The target is a TetR family transcriptional regulator C-terminal domain-containing protein from Actinomycetes.

Target sequence: MLGEGPCQGLPDGRVRGQDPIGHVQAARHYAERYRNLRQFYEAVFSALAERGELTSPIEPAALATMTIALINGLQQQWLFDRDSVNVEGAIRTFLLSIIPGLAA

Starting minibinder: MSEKEKKEIYEFVVEILKKFNNGKADEDTVDFLLDLVLIQSPPLLPDKKYIKFMIELLIKFYKKIK

Co-folded model of the target and the binder:
Amino acid sequence: MLGEGPCQGLPDGRVRGQDPIGHVQAARHYAERYRNLRQFYEAVFSALAERGELTSPIEPAALATMTIALINGLQQQWLFDRDSVNVEGAIRTFLLSIIPGLAA
Amino acid sequence: MSEKEKKEIYEFVVEILKKFNNGKADEDTVDFLLDLVLIQSPPLLPDKKYIKFMIELLIKFYKKIK
Repeated sequence: MLGEGPCQGLPDGRVRGQDPIGHVQAARHYAERYRNLRQFYEAVFSALAERGELTSPIEPAALATMTIALINGLQQQWLFDRDSVNVEGAIRTFLLSIIPGLAA
Repeated sequence: MSEKEKKEIYEFVVEILKKFNNGKADEDTVDFLLDLVLIQSPPLLPDKKYIKFMIELLIKFYKKIK
């Protein structure tokens, strides 16, 4: 059994997640920002649906969540394999499939 | 992200918004779009080509709901 892990502590003795007040405030801040982003996409997809500009029957709220997840997941894959993942191209391809009138 | 990088992205938002909005780029709209870009773009923030693509996309979408 190895005594100590490969990770070293920070010079000031703090460990990730050991600032409980800052951690709670940071989590609420990110949740609020993601809610704003999701609401933005939902409003967009709702407006496009009203105009008959979507080819997808998926509810606007679900499309918003899916779009955010897609973009985040593509960035994650790019981090692991930068030469094989075209983040811009994948986003463009997906959005064109549900919004045929979208210009680059 | 450095303050220099944030300022550079801010300037891209202003530039591109003016291009698509008849030369107009009010501060509240710029701040709103900037936050959307910043939350959605790590780790690709240093990639100027990608960031400009995201800004243009978000502005086109913003105009759909305006």

All structures and binding outcomes here are computational predictions, and none has been measured.

## Position 35

The starting design is the first baseline. Its Asp35 forms a salt bridge with target Arg33, so what does D35F do? Predicted affinity decreases. The ring lies against target Arg33 and Asn36, but this packing apparently does not repay the lost charge pairing and nearby contacts.

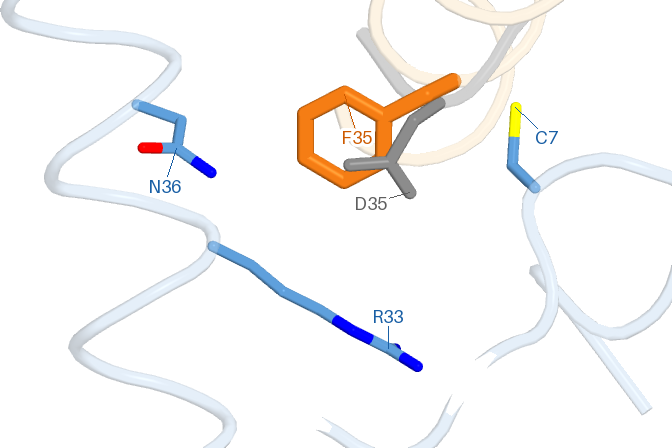
D35F near target Cys7, Arg33 and Asn36, with the old side chain gray, the new one orange and target residues blue. Here and below, any dashes link polar atoms that lie close in one sampled model; the text goes by what most predictions agree on, which may be fewer bonds.

## Positions 36, 57 and 60

Binder Leu36 touches target Leu37 and Phe40, Leu57 touches target Leu95 and Leu102, and Lys60 grazes target Ala104. How does L36I/L57A/K60R fare? It is a far poorer predicted binder. Ile36 keeps its partners and Arg60 reaches target Leu102, but Ala57 loses contact, making the shortened side chain the likeliest cause.

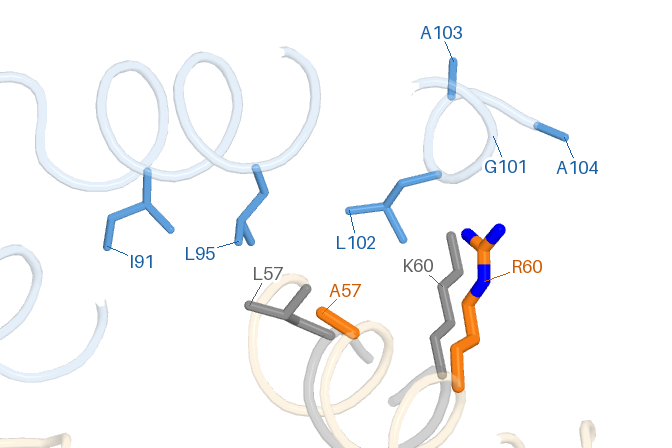
K60R and L57A near target Leu95, Leu102 and Ala104.

## Position 53

Binder Phe53 covers target Glu88, Ile91 and Arg92. Can F53I do the same job? The predicted effect is strongly negative. Isoleucine retains only target Glu88, suggesting that this surface needs a ring's breadth.

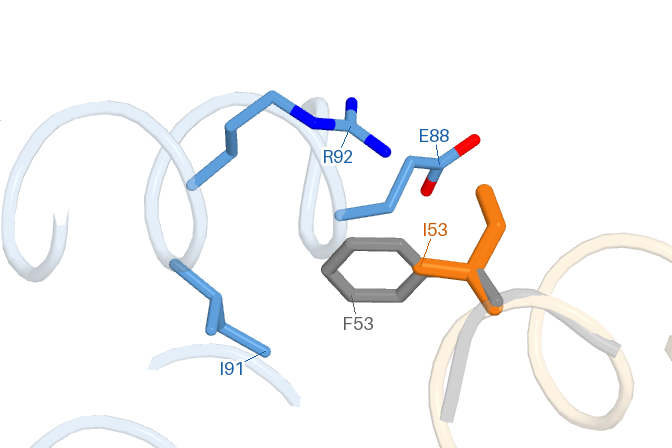
F53I beside target Glu88, Ile91 and Arg92.

## Positions 36 and 50

Binder Tyr50 hydrogen-bonds to target Gln75 and rests on Val87, Glu88 and Ile91. What if it changes along with Leu36, in L36S/Y50R? Predicted affinity falls. Arg50 gains a salt bridge to target Glu88 but loses the Gln75 hydrogen bond and Ile91, while Ser36 only brushes target Leu37. Lost hydrophobic packing probably outweighs the new charge pair.

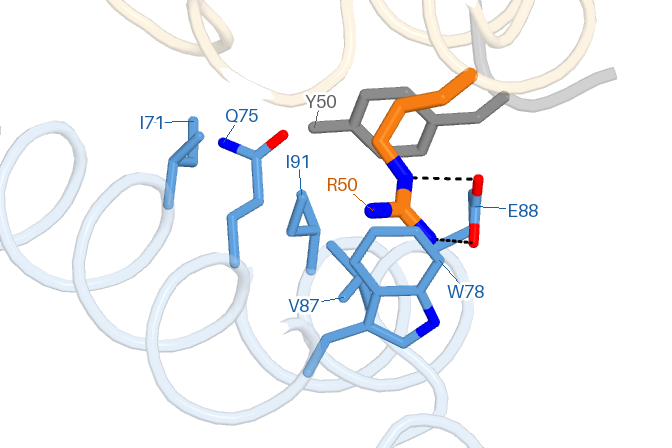
Y50R among target Gln75, Trp78, Val87, Glu88 and Ile91.

## Positions 35 and 44

Binder Leu44 lies on target Gln75, Trp78 and Val87. What happens when it and the salt-bridging Asp35 change in D35N/L44N? The pair is predicted to be tolerated, though the baseline stays. Both asparagines barely reach the target, so neither the salt bridge nor the leucine seems essential.

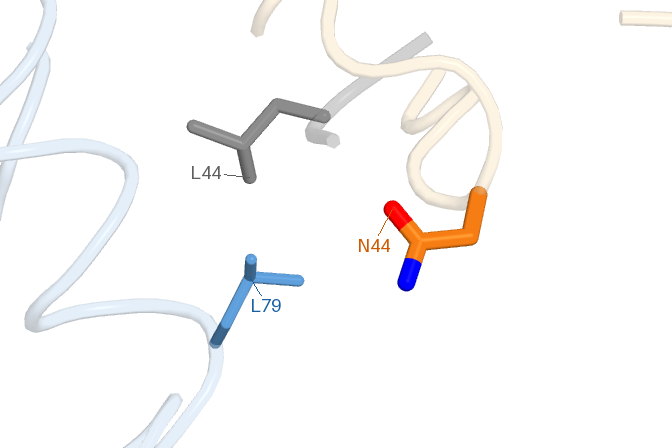
L44N near target Leu79, with the old binder overlaid on the new pose.

## Positions 53, 60 and 61

Binder Phe61 nestles among target Phe40, Tyr41, Val44, Leu95 and Ile99. How does F53E/K60V/F61Y do, changing Phe53 and Lys60 too? It is predicted to be severely damaging, and no reliable bound arrangement emerges. Glu53 might repel target Glu88, and Tyr61 might bury a hydroxyl, but these effects cannot be separated.

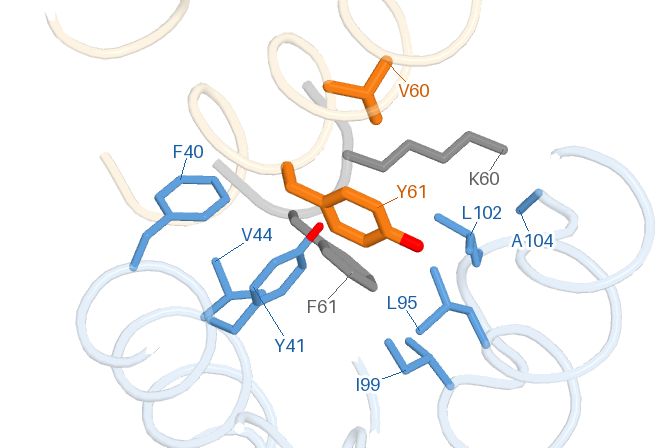
F61Y and K60V near target Phe40, Tyr41, Val44 and Leu102.

## Positions 38, 40 and 58

Binder Leu38 skims target Arg33, Gln40 hydrogen-bonds to target Tyr41 and Gln75, and Leu58 meets target Phe40 and Tyr41. What follows from L38N/Q40H/L58I? The predicted effect is negative. Asn38 and His40 preserve the old contacts, whereas Ile58 loses target Tyr41, which may contribute.

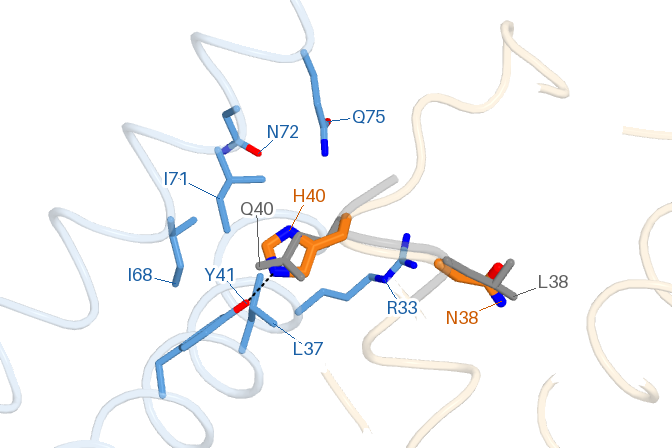
Q40H and L38N with target Arg33, Tyr41 and Gln75.

## Positions 47 and 61

Binder Asp47 sits in a loop without lasting target contact, while Phe61 occupies the hydrophobic patch around target Val44. How does D47N/F61L compare? Predicted affinity increases, and this mutant becomes the baseline. Leu61 keeps target Phe40, Tyr41 and Val44, trading Leu95 and Ile99 for Leu102. It may fit more comfortably, although removing a charge at the still distant position 47 could also matter.

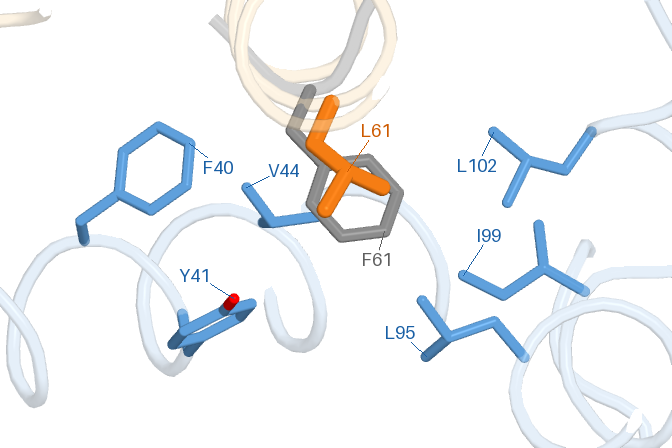
F61L among target Phe40, Tyr41, Val44, Leu95, Ile99 and Leu102.

## Positions 54 and 58

Binder Met54 grazes target Ile91, and Leu58 now rests only on target Phe40. What does M54D/L58W bring? Predicted affinity drops sharply. The binder shifts, Asp54 makes no steady contact, and Trp58 gains no partner. Excess bulk or a charge near hydrophobic surface could be responsible.

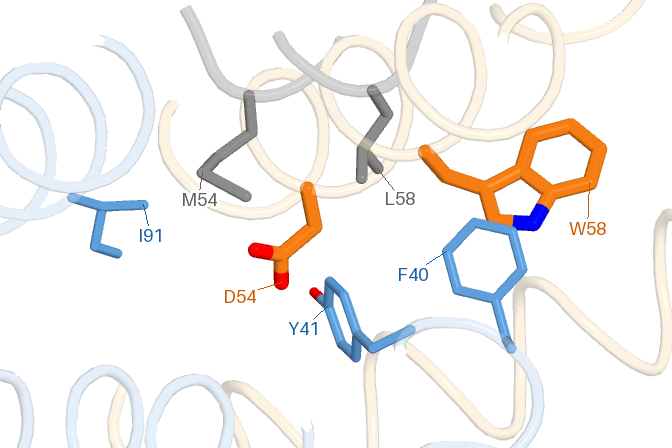
L58W and M54D near target Phe40, Tyr41 and Ile91.

## Positions 36, 58 and 60

Binder Leu36 and Leu58 share target Phe40, and Lys60 skims target Leu102. Is L36V/L58F/K60R an improvement? It is a poorer predicted binder. Phe58 spreads across target Leu37, Phe40 and Tyr41, but Val36 loses target Phe40, possibly the greater effect. Arg60 remains peripheral.

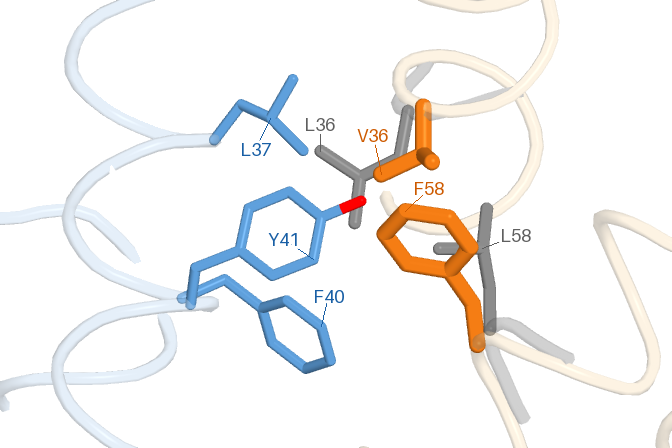
L58F and L36V with target Leu37, Phe40 and Tyr41, the old binder overlaid on the new pose.

## Positions 41 and 53

Binder Ser41 brushes target Gln75, and Phe53 spans target Glu88, Ile91 and Arg92. What about S41T/F53Y? The swaps are predicted to be damaging. Tyr53 hydrogen-bonds to the backbone of target Arg92 instead of packing against that residue, and Thr41 loses touch. Several binder contacts with target Gln75 also vanish, so either swap could be responsible.

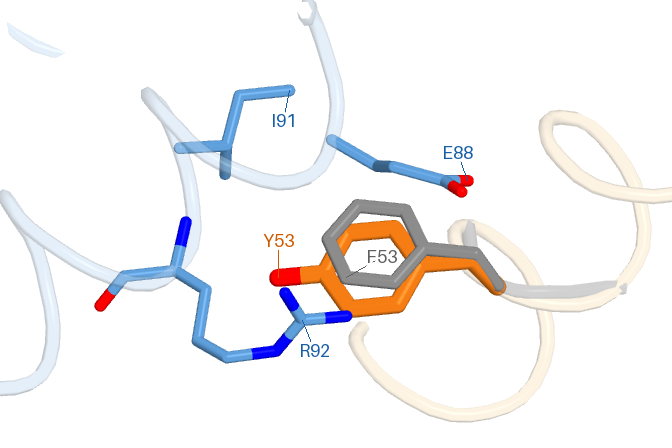
F53Y beside target Glu88, Ile91 and Arg92.

## Positions 32 and 60

Binder Phe32 leans on target Phe40, while Lys60 hardly reaches target Leu102. Does F32H/K60M help? Predicted affinity decreases. Met60 settles against target Leu102, but the more polar His32 barely meets Phe40 on the target, probably giving up useful aromatic packing.

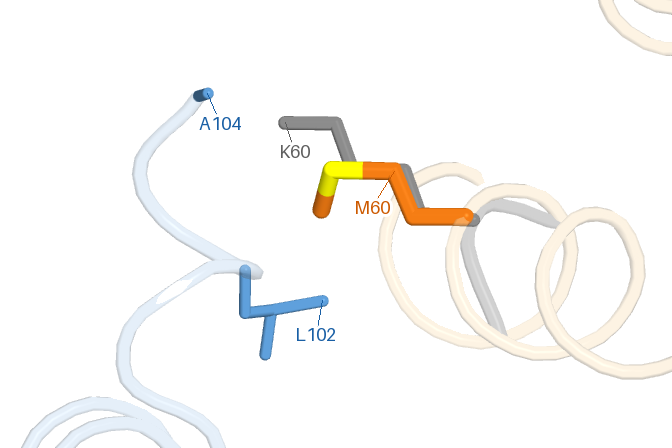
K60M near target Leu102 and Ala104.

## Position 39

Binder Ile39 sits against target Tyr30, Arg33 and Tyr34. How does the larger side chain of I39F fare? The predicted effect is negative. The ring adds target Leu37, but binder Asp35, Pro43 and Leu44 each lose contact with a partner, suggesting that its bulk unsettles the helix.

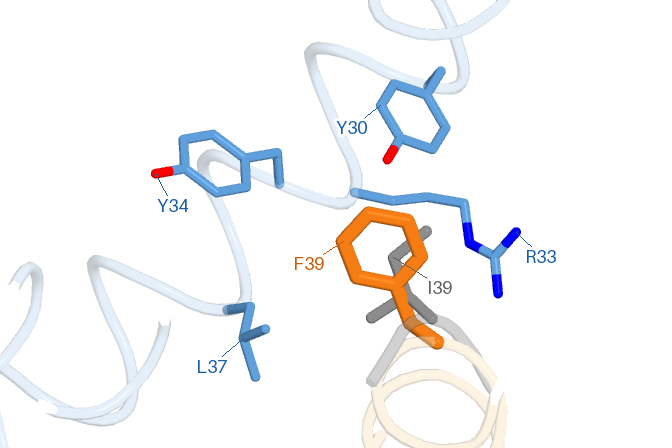
I39F with target Tyr30, Arg33, Tyr34 and Leu37.

## Position 65

Binder Ile65 contacts target Phe40, Ala43 and Val44. Does I65L matter? It is predicted to be tolerated, and the baseline is unchanged. Leucine keeps the same partners, so either shape seems to serve.

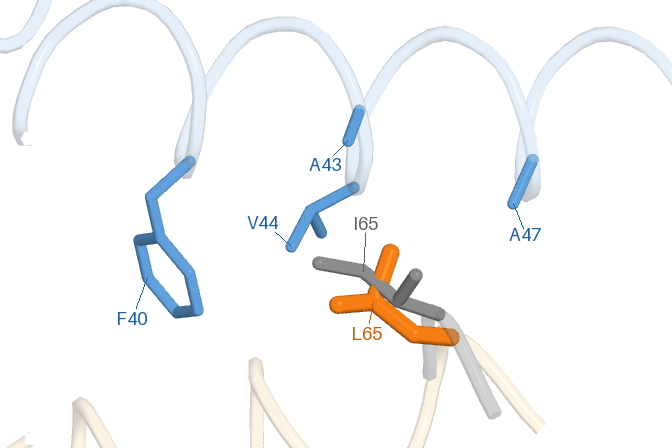
I65L beside target Phe40, Ala43, Val44 and Ala47.

## Positions 44, 61 and 65

Binder Leu44 touches target Gln75, Trp78 and Val87, while Leu61 and Ile65 share target Phe40 and Val44. What does L44W/L61I/I65M do? Predicted affinity declines. Trp44 leaves target Trp78 and Val87 for Leu79, Ile61 loses target Tyr41, and Met65 loses target Phe40. Shape seems to matter even among hydrophobic residues.

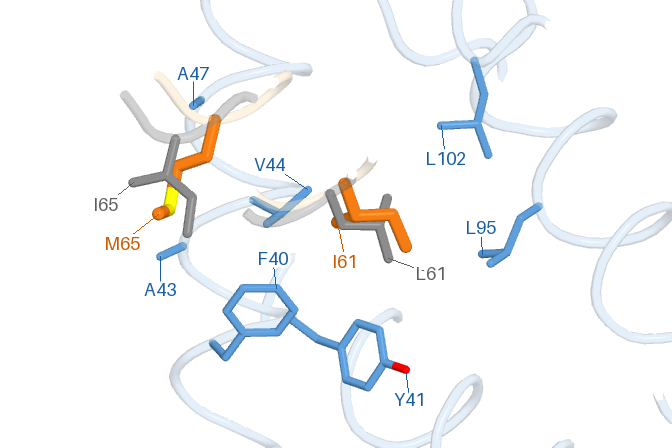
L61I and I65M near target Phe40, Tyr41, Ala43 and Val44.

## Position 42

Binder Pro42 only grazes target Gln75. What comes of P42E? The swap is predicted to be advantageous and joins the baseline. Glu42 lies against target Tyr30 and hydrogen-bonds to it, a reach that proline lacks and a plausible source of the gain.

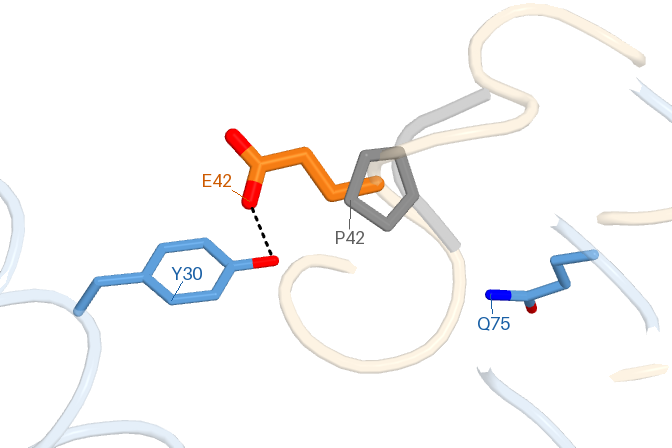
P42E with target Tyr30 and Gln75.

## Positions 58 and 66

Binder Leu58 rests on target Phe40, and Lys66 brushes target Arg51. How does L58R/K66R perform? It is a much poorer predicted binder. Arg66 loses contact, while Arg58 hydrogen-bonds to target Tyr41 and binder Gln40 no longer does. Placing a charge in this hydrophobic region is probably costly.

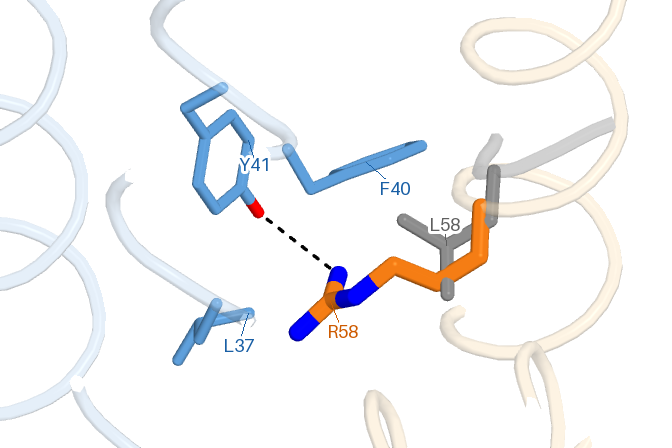
L58R near target Leu37, Phe40 and Tyr41.

## Positions 32, 57 and 61

Binder Phe32 touches target Phe40, Leu57 touches target Leu95, and Leu61 fills the patch around target Val44. What happens with F32I/L57V/L61G? The predicted effect is strongly negative, with no dependable model of the complex. All the swaps remove hydrophobic bulk, and glycine may also weaken the helix.

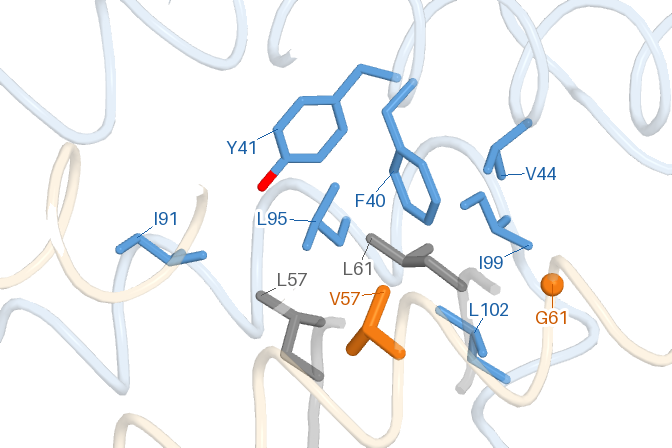
L61G and L57V near target Phe40, Val44, Leu95 and Leu102.

## Positions 58, 59 and 64

Binder Leu58 meets target Phe40, Ile59 has no steady partner, and Lys64 lies on target Leu48 with a backbone hydrogen bond to Arg51. What does L58F/I59V/K64I achieve? Predicted affinity increases, giving a new baseline. Phe58 covers target Leu37, Phe40 and Tyr41, Ile64 adds target Val44, and Val59 stays clear. Broader hydrophobic packing is the likely reason, though Phe58 also appeared in a poorer mutant and cannot take the credit alone.

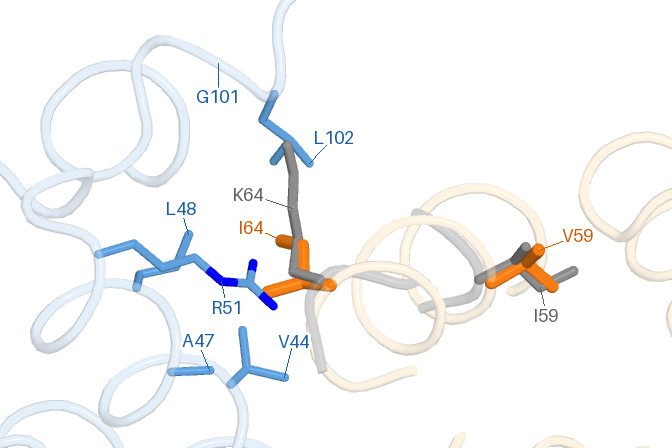
K64I and I59V near target Val44, Leu48, Arg51 and Leu102.

## What the target favors

The best design carries P42E/D47N/L58F/I59V/F61L/K64I and is a far better predicted binder than the start.

Its sequence: MSEKEKKEIYEFVVEILKKFNNGKADEDTVDFLLDLVLIQSEPLLPNKKYIKFMIELFVKLYKIIK

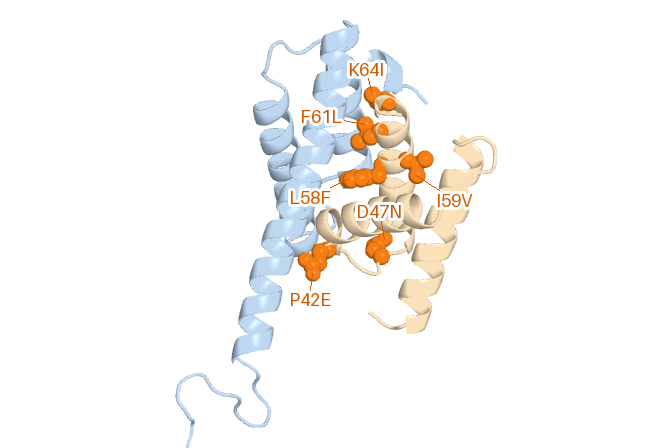
The final complex, with the target pale blue, the binder pale orange and side chains changed from the start as orange spheres.

The predictions favor a close-fitting hydrophobic face over target Leu37, Phe40, Tyr41 and Val44, supplied by binder Phe32, Leu36, Phe58, Leu61, Ile64 and either isoleucine or leucine at 65. Binder Phe53 is preferred over target Glu88, Ile91 and Arg92, with Leu57 against target Leu95. Binder Ile39 suits the surface by target Tyr34.

Polar groups in the best design have specific partners: binder Glu42 with target Tyr30, Gln40 with target Tyr41, Asn72 and Gln75, and Tyr50 with target Gln75. Binder positions 35 and 44 look more forgiving, accepting asparagine together.

The predictions argue against isoleucine at binder position 53 and phenylalanine at 35 or 39. Less directly, since these swaps came with others, they discourage shrinking 36 or 57, glycine at 61, tryptophan at 58, and charges at 53, 54 or 58.